# Minibinder mutations against a bacterial GNAT acetyltransferase

The binder covered a surface of strands, flanking helices and connecting loops on a bacterial acetyltransferase of the GNAT family. It was a 63-residue minibinder whose second helix made most of the contacts. Every structure and outcome here was computed, and none came from a binding experiment.

Target sequence: MSIQKATINELNSLIELFDSYRVFYHQESNLEGARKFLKDRLVNEDSVVFIAYDEGNPIGFVQLYPSFSSVGMKRSWVLNDLFVNVTARKKGFGEKLIKKAIEYAEDTGAKGILLETGHDNVTAQSLYEKIGFKRESNFFYYFSL

Starting binder sequence: QPTYEELRRMLRRLEANLRAMEAAAASGSVNDGPQAYIHYQDLIAVDDYIYNLKEQIEEIERQ

In silico complex, binder last:
């Protein structure tokens, strides 16, 4: 299993993975939309994507969105998407992708890396805390447009 | 250091929790809702913890 930072050259490998990820969230399959979205992120450098291969096959990815701390005058990262193909699950590949994302955040001098989980998902919360994440105390408010 | 029995109990609990999470995700929980939706990374975190527990248990069983 290998993990590499994706460039436009990995776009074709990412599209089906990303489409499957969206279908998990009850979206209709949309391969052309996935291609356009991912292309824009990679070309504009609006995100950082790491893609995992197992025996030459793309099996998962993690996508980081940039953020900033104004008071700290530092970059931060949001671990926004993590996906492992159903046939590659339960082999430790997700943890390797998370660790790669944390290493990258550290390498960029970031203040930290943020992820979100459900407020009542005690099992997921415990696992992230075991990795070293700390729960933030602030509320997030959302305005729909 | 957890015992073999503790590891097996942890494994059974996590497998049950994963099944519950998958059922909640399949029921059409919307990630835009304020309640109890399941993020994909949550499933993967539990998957990999189960994987690591199974490796530990198998190591003990080989002794």

Each mutant was built on the best design so far and compared with it. All mutations were in the binder.

## Y37->Q

Predicted affinity stayed about level with Y37->Q. The tyrosine, in helix 2, had hydrogen-bonded to target E116, whereas glutamine only grazed target Y25, suggesting that the bond was dispensable. The starting design was retained.

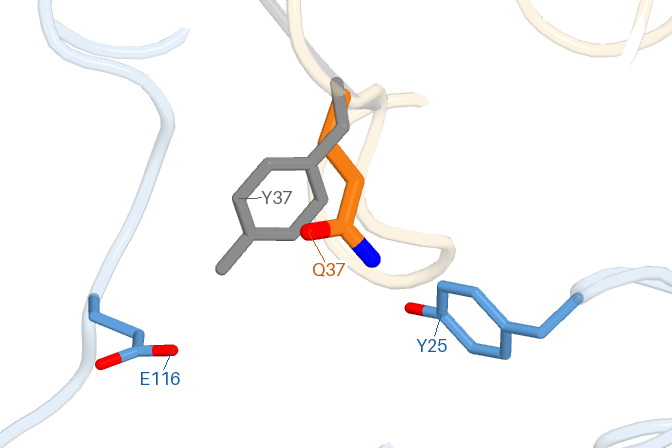
Y37->Q beside target Y25 and E116, with the old side chain gray, the new one orange and target residues blue. Throughout, dashed lines are the polar contacts of just the one model drawn; only those that persist from model to model count as bonds in the text.

## I44->Q/E55->Q

I44->Q/E55->Q decreased predicted affinity and was dropped. In helix 2, I44 had rested against target L82, V84, R89 and G94, while E55 had no lasting contact. The mutant could not be placed reliably on the target. A polar amide may suit that largely nonpolar patch poorly, although the two mutations were not separated.

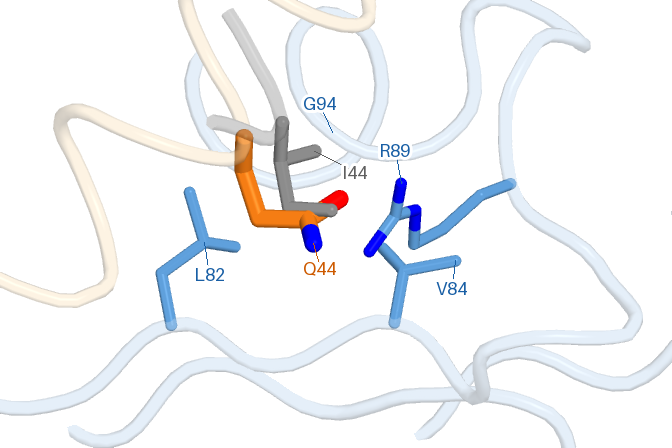
I44->Q with target L82, V84, R89 and G94.

## L14->A

With L14->A, predicted affinity increased, and the mutation was carried forward. Both side chains only brushed target T123 from helix 1, so local contacts did not explain the gain. The binder may have settled differently: its V30 met target Y25 and its P34 met target Y142, while its D42 lost a hydrogen bond to target N121.

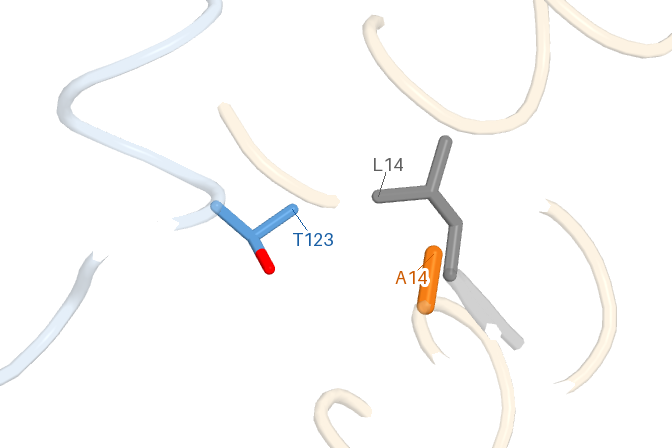
L14->A next to target T123.

## P34->R/V46->S

P34->R/V46->S increased predicted affinity, and both helix 2 mutations were kept. Arginine replaced the proline's contact with target Y142 by a salt bridge to target E116. Serine stayed against target T123, as valine had, and hydrogen-bonded to the backbone of target A124. Either new polar interaction could have contributed.

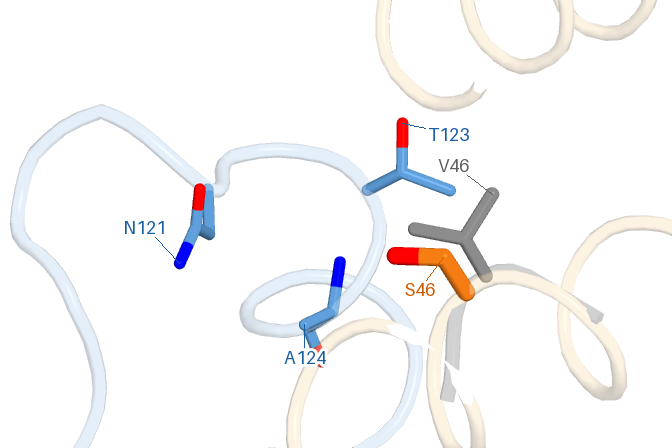
V46->S among target N121, T123 and A124.

## Y40->F

Y40->F made little difference to predicted affinity and was not adopted. This helix 2 ring still sat among target Y21, F24, Y25 and F83, but without its hydroxyl it lost the hydrogen bond to the backbone of target V84. Aromatic packing therefore seemed to matter more than that bond.

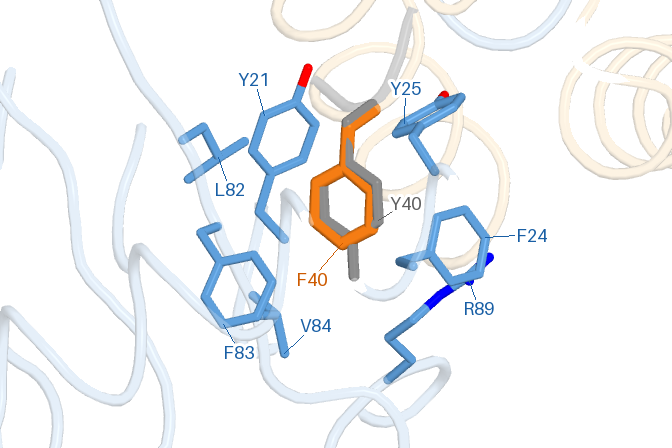
Y40->F with target Y21, F24, Y25, F83 and V84.

## H39->A/N52->Y

Predicted affinity held steady for H39->A/N52->Y, and neither helix 2 mutation was kept. Alanine still touched target Y25 but lacked the histidine's hydrogen bond to it. Tyrosine gave up the asparagine's bond to target E95 and lay against target K130. The lost bonds may have been minor, or offset by new packing.

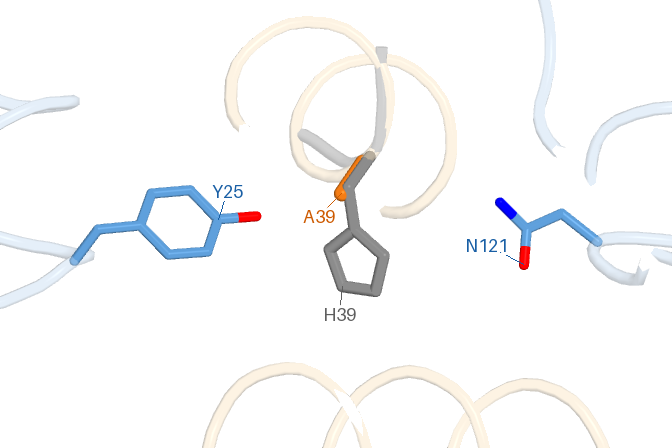
H39->A near target Y25 and N121.

## Y37->Q/D47->E

The pair Y37->Q/D47->E increased predicted affinity, giving a new best design so far. Position 37 exchanged packing against target Y21 for a hydrogen bond to target D81. Further along helix 2, glutamate preserved the aspartate's salt bridge to target R89 and its contact with target K90. Target R89 also gained a hydrogen bond with binder Y40 and lost its salt bridge to binder E22.

Y37->Q alone had been neutral, which might point to the longer acid. However, that was in an earlier design, where glutamine made no bond to target D81, so the credit remained unresolved.

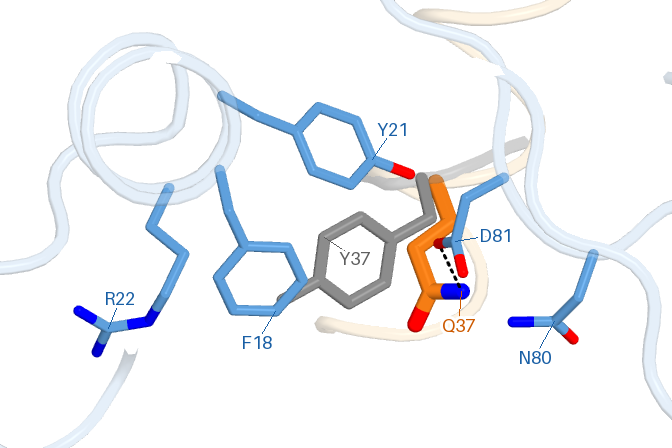
Y37->Q with target F18, Y21, R22, N80 and D81.

## H39->I/Q41->F

H39->I/Q41->F left predicted affinity about where it was and was set aside. In helix 2, phenylalanine traded the glutamine's hydrogen bonds to target Y128 and the target E116 backbone for broader packing against target L79 through L82, I98 and Y128. Isoleucine lost the histidine's hold on target Y25. Added burial may have balanced the missing polar contacts.

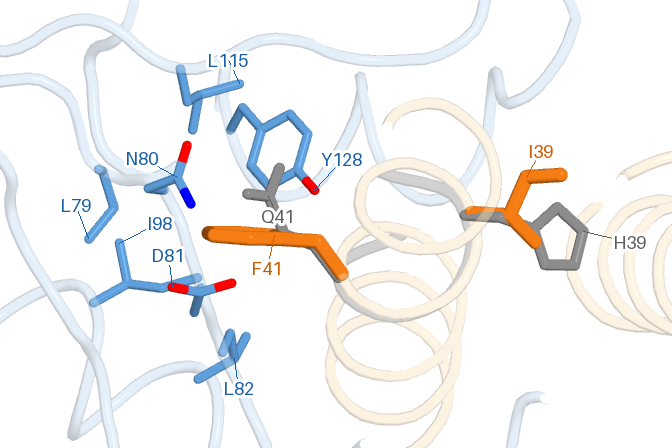
H39->I/Q41->F with target L79 through L82, I98 and Y128.

## A36->Y/Q37->T

Predicted affinity decreased with A36->Y/Q37->T, which was discarded. Early in helix 2, tyrosine lay against target Y25 just as alanine had, while the shorter threonine lost the glutamine's hydrogen bond to target D81. That loss was a plausible cause, but the bulky ring could also have shifted the binder.

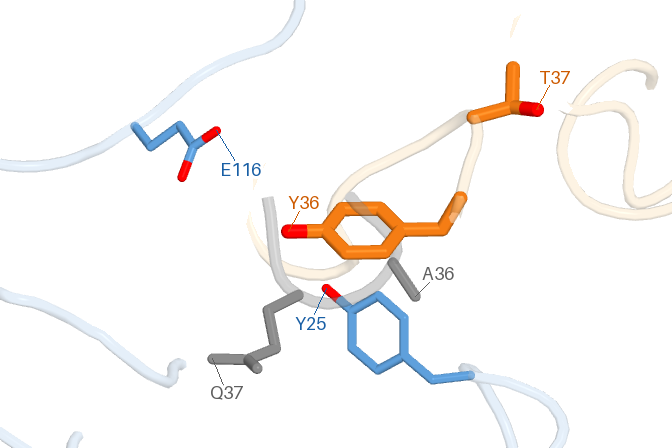
A36->Y/Q37->T near target Y25 and E116, with the old binder laid onto the new pose.

## R13->K/V30->S

R13->K/V30->S brought a decrease in predicted affinity and was not kept. In helix 1, arginine and lysine alike only skimmed target T123. In the binder's loop, valine had packed against target Y25, which serine hardly reached. The salt bridge from binder R34 to target E116 also disappeared, so the cost may have spread beyond the loop.

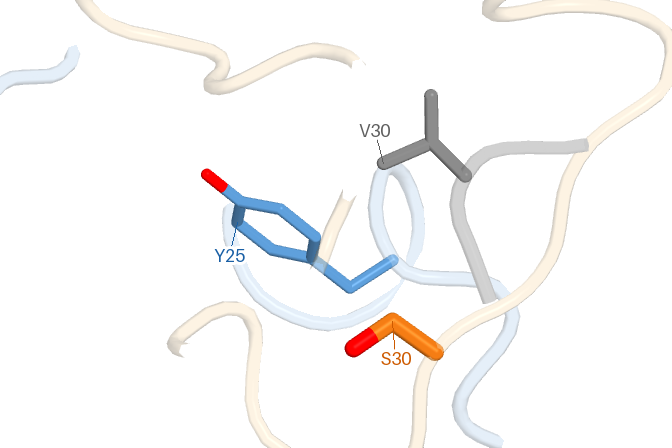
V30->S beside target Y25, with the old binder superimposed on the new pose.

## A25->L

A25->L had no clear effect on predicted affinity. Alanine, in helix 1, had scarcely met target H26. Leucine made a backbone hydrogen bond to it and leaned on target F24 and Y25. Binder V30 and H39 each lost an interaction with target Y25, perhaps cancelling the gain. Alanine stayed.

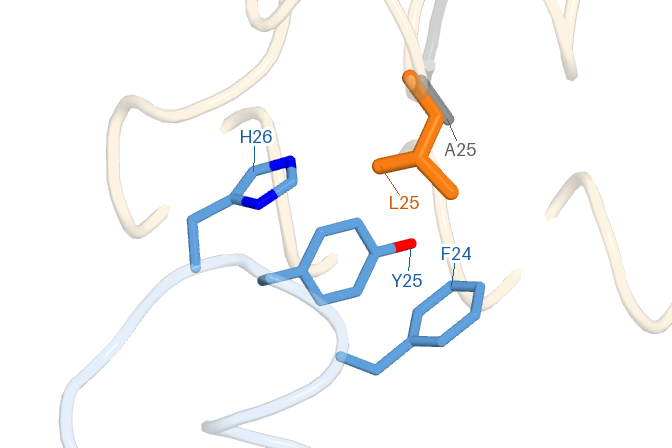
A25->L with target F24, Y25 and H26.

## V30->A/D42->M

Predicted affinity decreased sharply with V30->A/D42->M, and the mutant was dropped. From helix 2, aspartate had hydrogen-bonded to target T117, N121, Y128 and the G118 backbone. Methionine occupied the site without making those bonds, and alanine lost the loop's contact with target Y25. The broken polar network was a likely cause, though both mutations may have contributed.

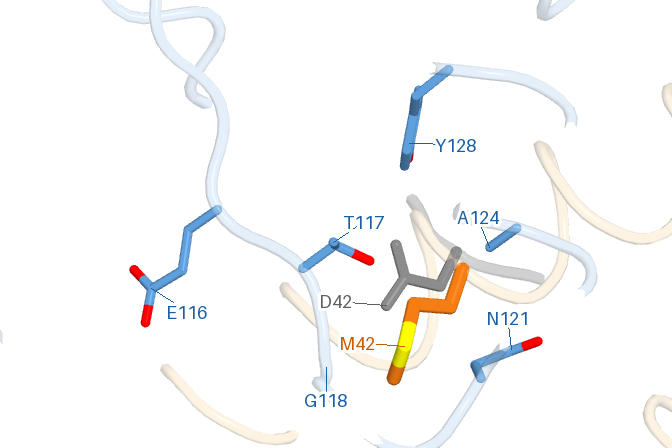
D42->M among target T117, G118, N121, A124 and Y128.

## Y49->F/N52->D

After Y49->F/N52->D, predicted affinity was essentially unchanged, and neither mutation was adopted. Late in helix 2, phenylalanine covered target T123, S126 and L127 as tyrosine had, suggesting little need for the hydroxyl. Aspartate lost the asparagine's hydrogen bond to target E95 and put a like charge near it, possibly compensated by a salt bridge to target K130.

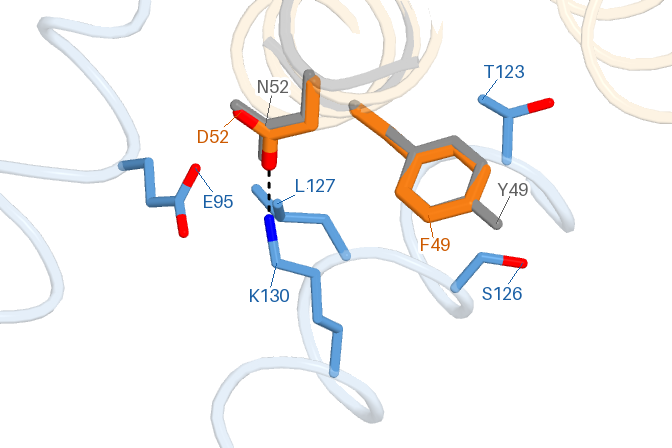
Y49->F/N52->D with target E95, T123, S126, L127 and K130.

## N52->H

N52->H gave much the same predicted affinity, so asparagine remained. Histidine preserved the hydrogen bond to target E95 and added packing against target E95 and K130. Together with the tyrosine and aspartate mutants, this suggested a tolerant position.

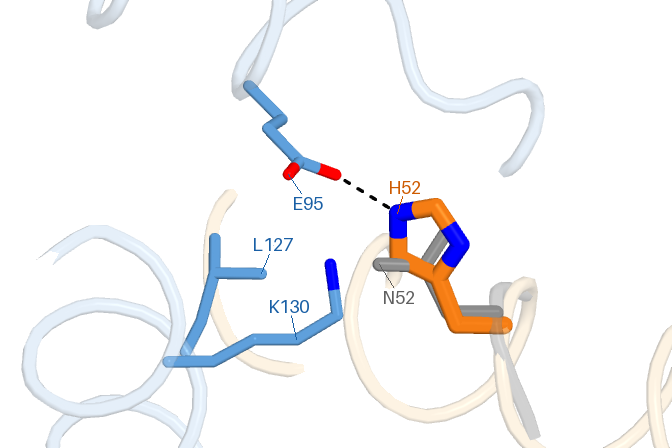
N52->H near target E95, L127 and K130.

## M21->L/D42->L

M21->L/D42->L caused a large decrease in predicted affinity and was discarded. Leucine at 42 touched target G118 and N121 but made none of the aspartate's hydrogen bonds. In helix 1, leucine at 21 kept little of the methionine's contact with target N121. Two different pairs had now replaced binder D42 with a nonpolar residue at great cost, implicating its carboxylate without isolating it.

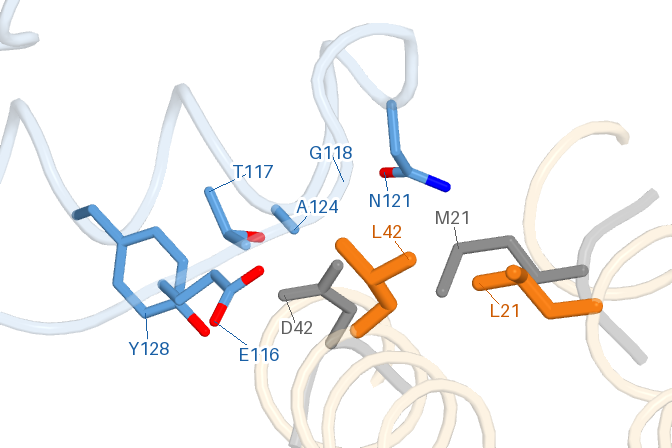
M21->L/D42->L with target T117, G118, N121 and Y128.

## A36->Q/S46->A

Predicted affinity barely moved with A36->Q/S46->A, which was not carried forward. Glutamine stayed against target Y25 and added a backbone hydrogen bond to it. Alanine at 46 still touched target T123 but lost the serine's bond to the target A124 backbone. Small size may have been enough at 46, unless the glutamine masked a loss.

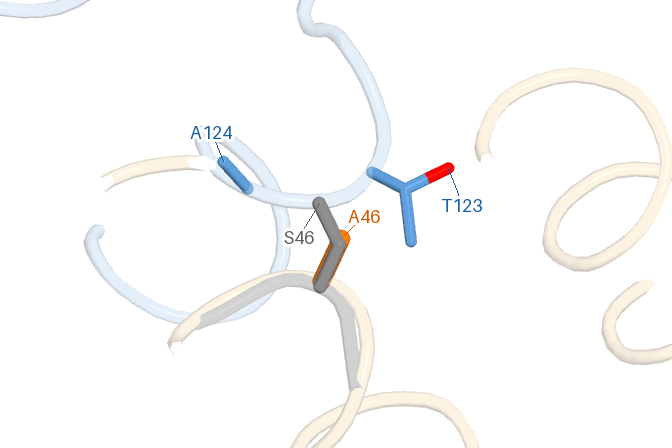
S46->A beside target T123 and A124.

## A25->H

With A25->H, predicted affinity remained similar, and alanine was retained. Where alanine had only grazed target H26, histidine lay against target F24 and Y25 and hydrogen-bonded to the backbone of target F24. As with leucine, extra contact here brought no evident benefit.

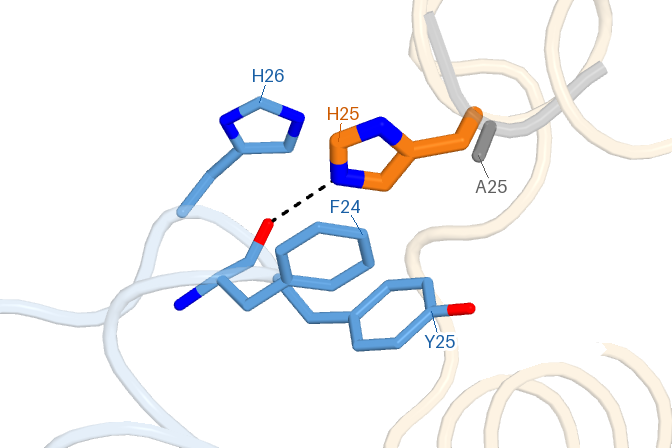
A25->H with target F24, Y25 and H26.

## R34->N/E47->Y

R34->N/E47->Y greatly decreased predicted affinity and was dropped. Asparagine hardly reached target E116, the arginine's salt-bridge partner. Tyrosine still lay along target R89 and K90 but could not replace the glutamate's charge pairing with target R89. Removing both salt bridges probably explained the decrease, in unknown shares.

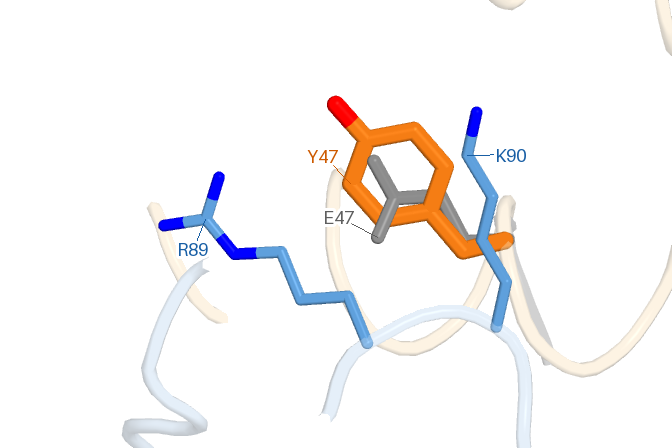
E47->Y next to target R89 and K90.

## Y40->E/I44->D

For Y40->E/I44->D, predicted affinity decreased, and neither mutation was kept. Both acids formed salt bridges with target R89, but glutamate lost the ring's contact with target F24, and aspartate took the isoleucine's place against target L82 and V84. Burying neighbouring negative charges among nonpolar side chains probably cost more than the bridges returned.

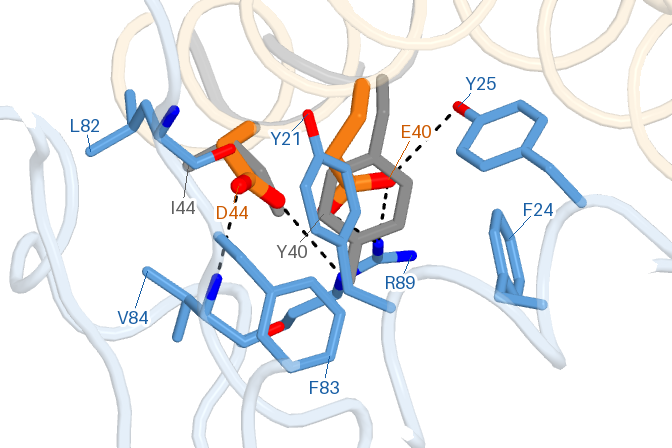
Y40->E/I44->D among target Y21, F24, Y25, L82, F83, V84 and R89.

## L14->A/P34->R/Y37->Q/V46->S/D47->E

The best design overall combined these five mutations, with a large increase in predicted affinity over the start and a confidently modelled interface.

Final binder sequence: QPTYEELRRMLRRAEANLRAMEAAAASGSVNDGRQAQIHYQDLIASEDYIYNLKEQIEEIERQ

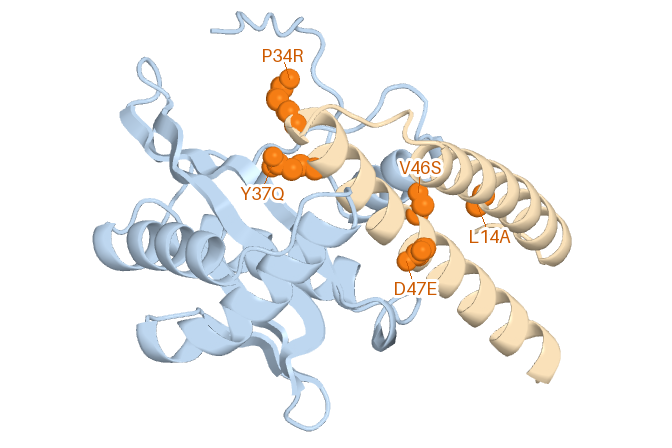
The whole final complex, with the target pale blue, the binder pale orange and side chains that differ from the start as orange spheres.

The predictions favored an interface carried by helix 2, with each side chain matched to its patch of target. On the nonpolar side, that meant tyrosine or phenylalanine at binder position 40, among target Y21, F24, Y25 and F83, and isoleucine at 44, against target L82 and V84. On the polar side, it meant aspartate at 42, bonding to target T117, G118, N121 and Y128. Arginine at 34 and glutamate at 47 complemented the charges of target E116 and R89.

Around this core, the favored design had small residues at 14 and 46 near target T123, glutamine at 37 reaching target D81, and valine at 30 against target Y25. Binder positions 25, 39, 41, 49 and 52 tolerated the substitutions tried without benefiting from them.

Although the evidence came from paired mutations, the predictions argued against nonpolar residues at 42, acids at 40 and 44, a polar amide at 44, and removing the charges at 34 and 47 together.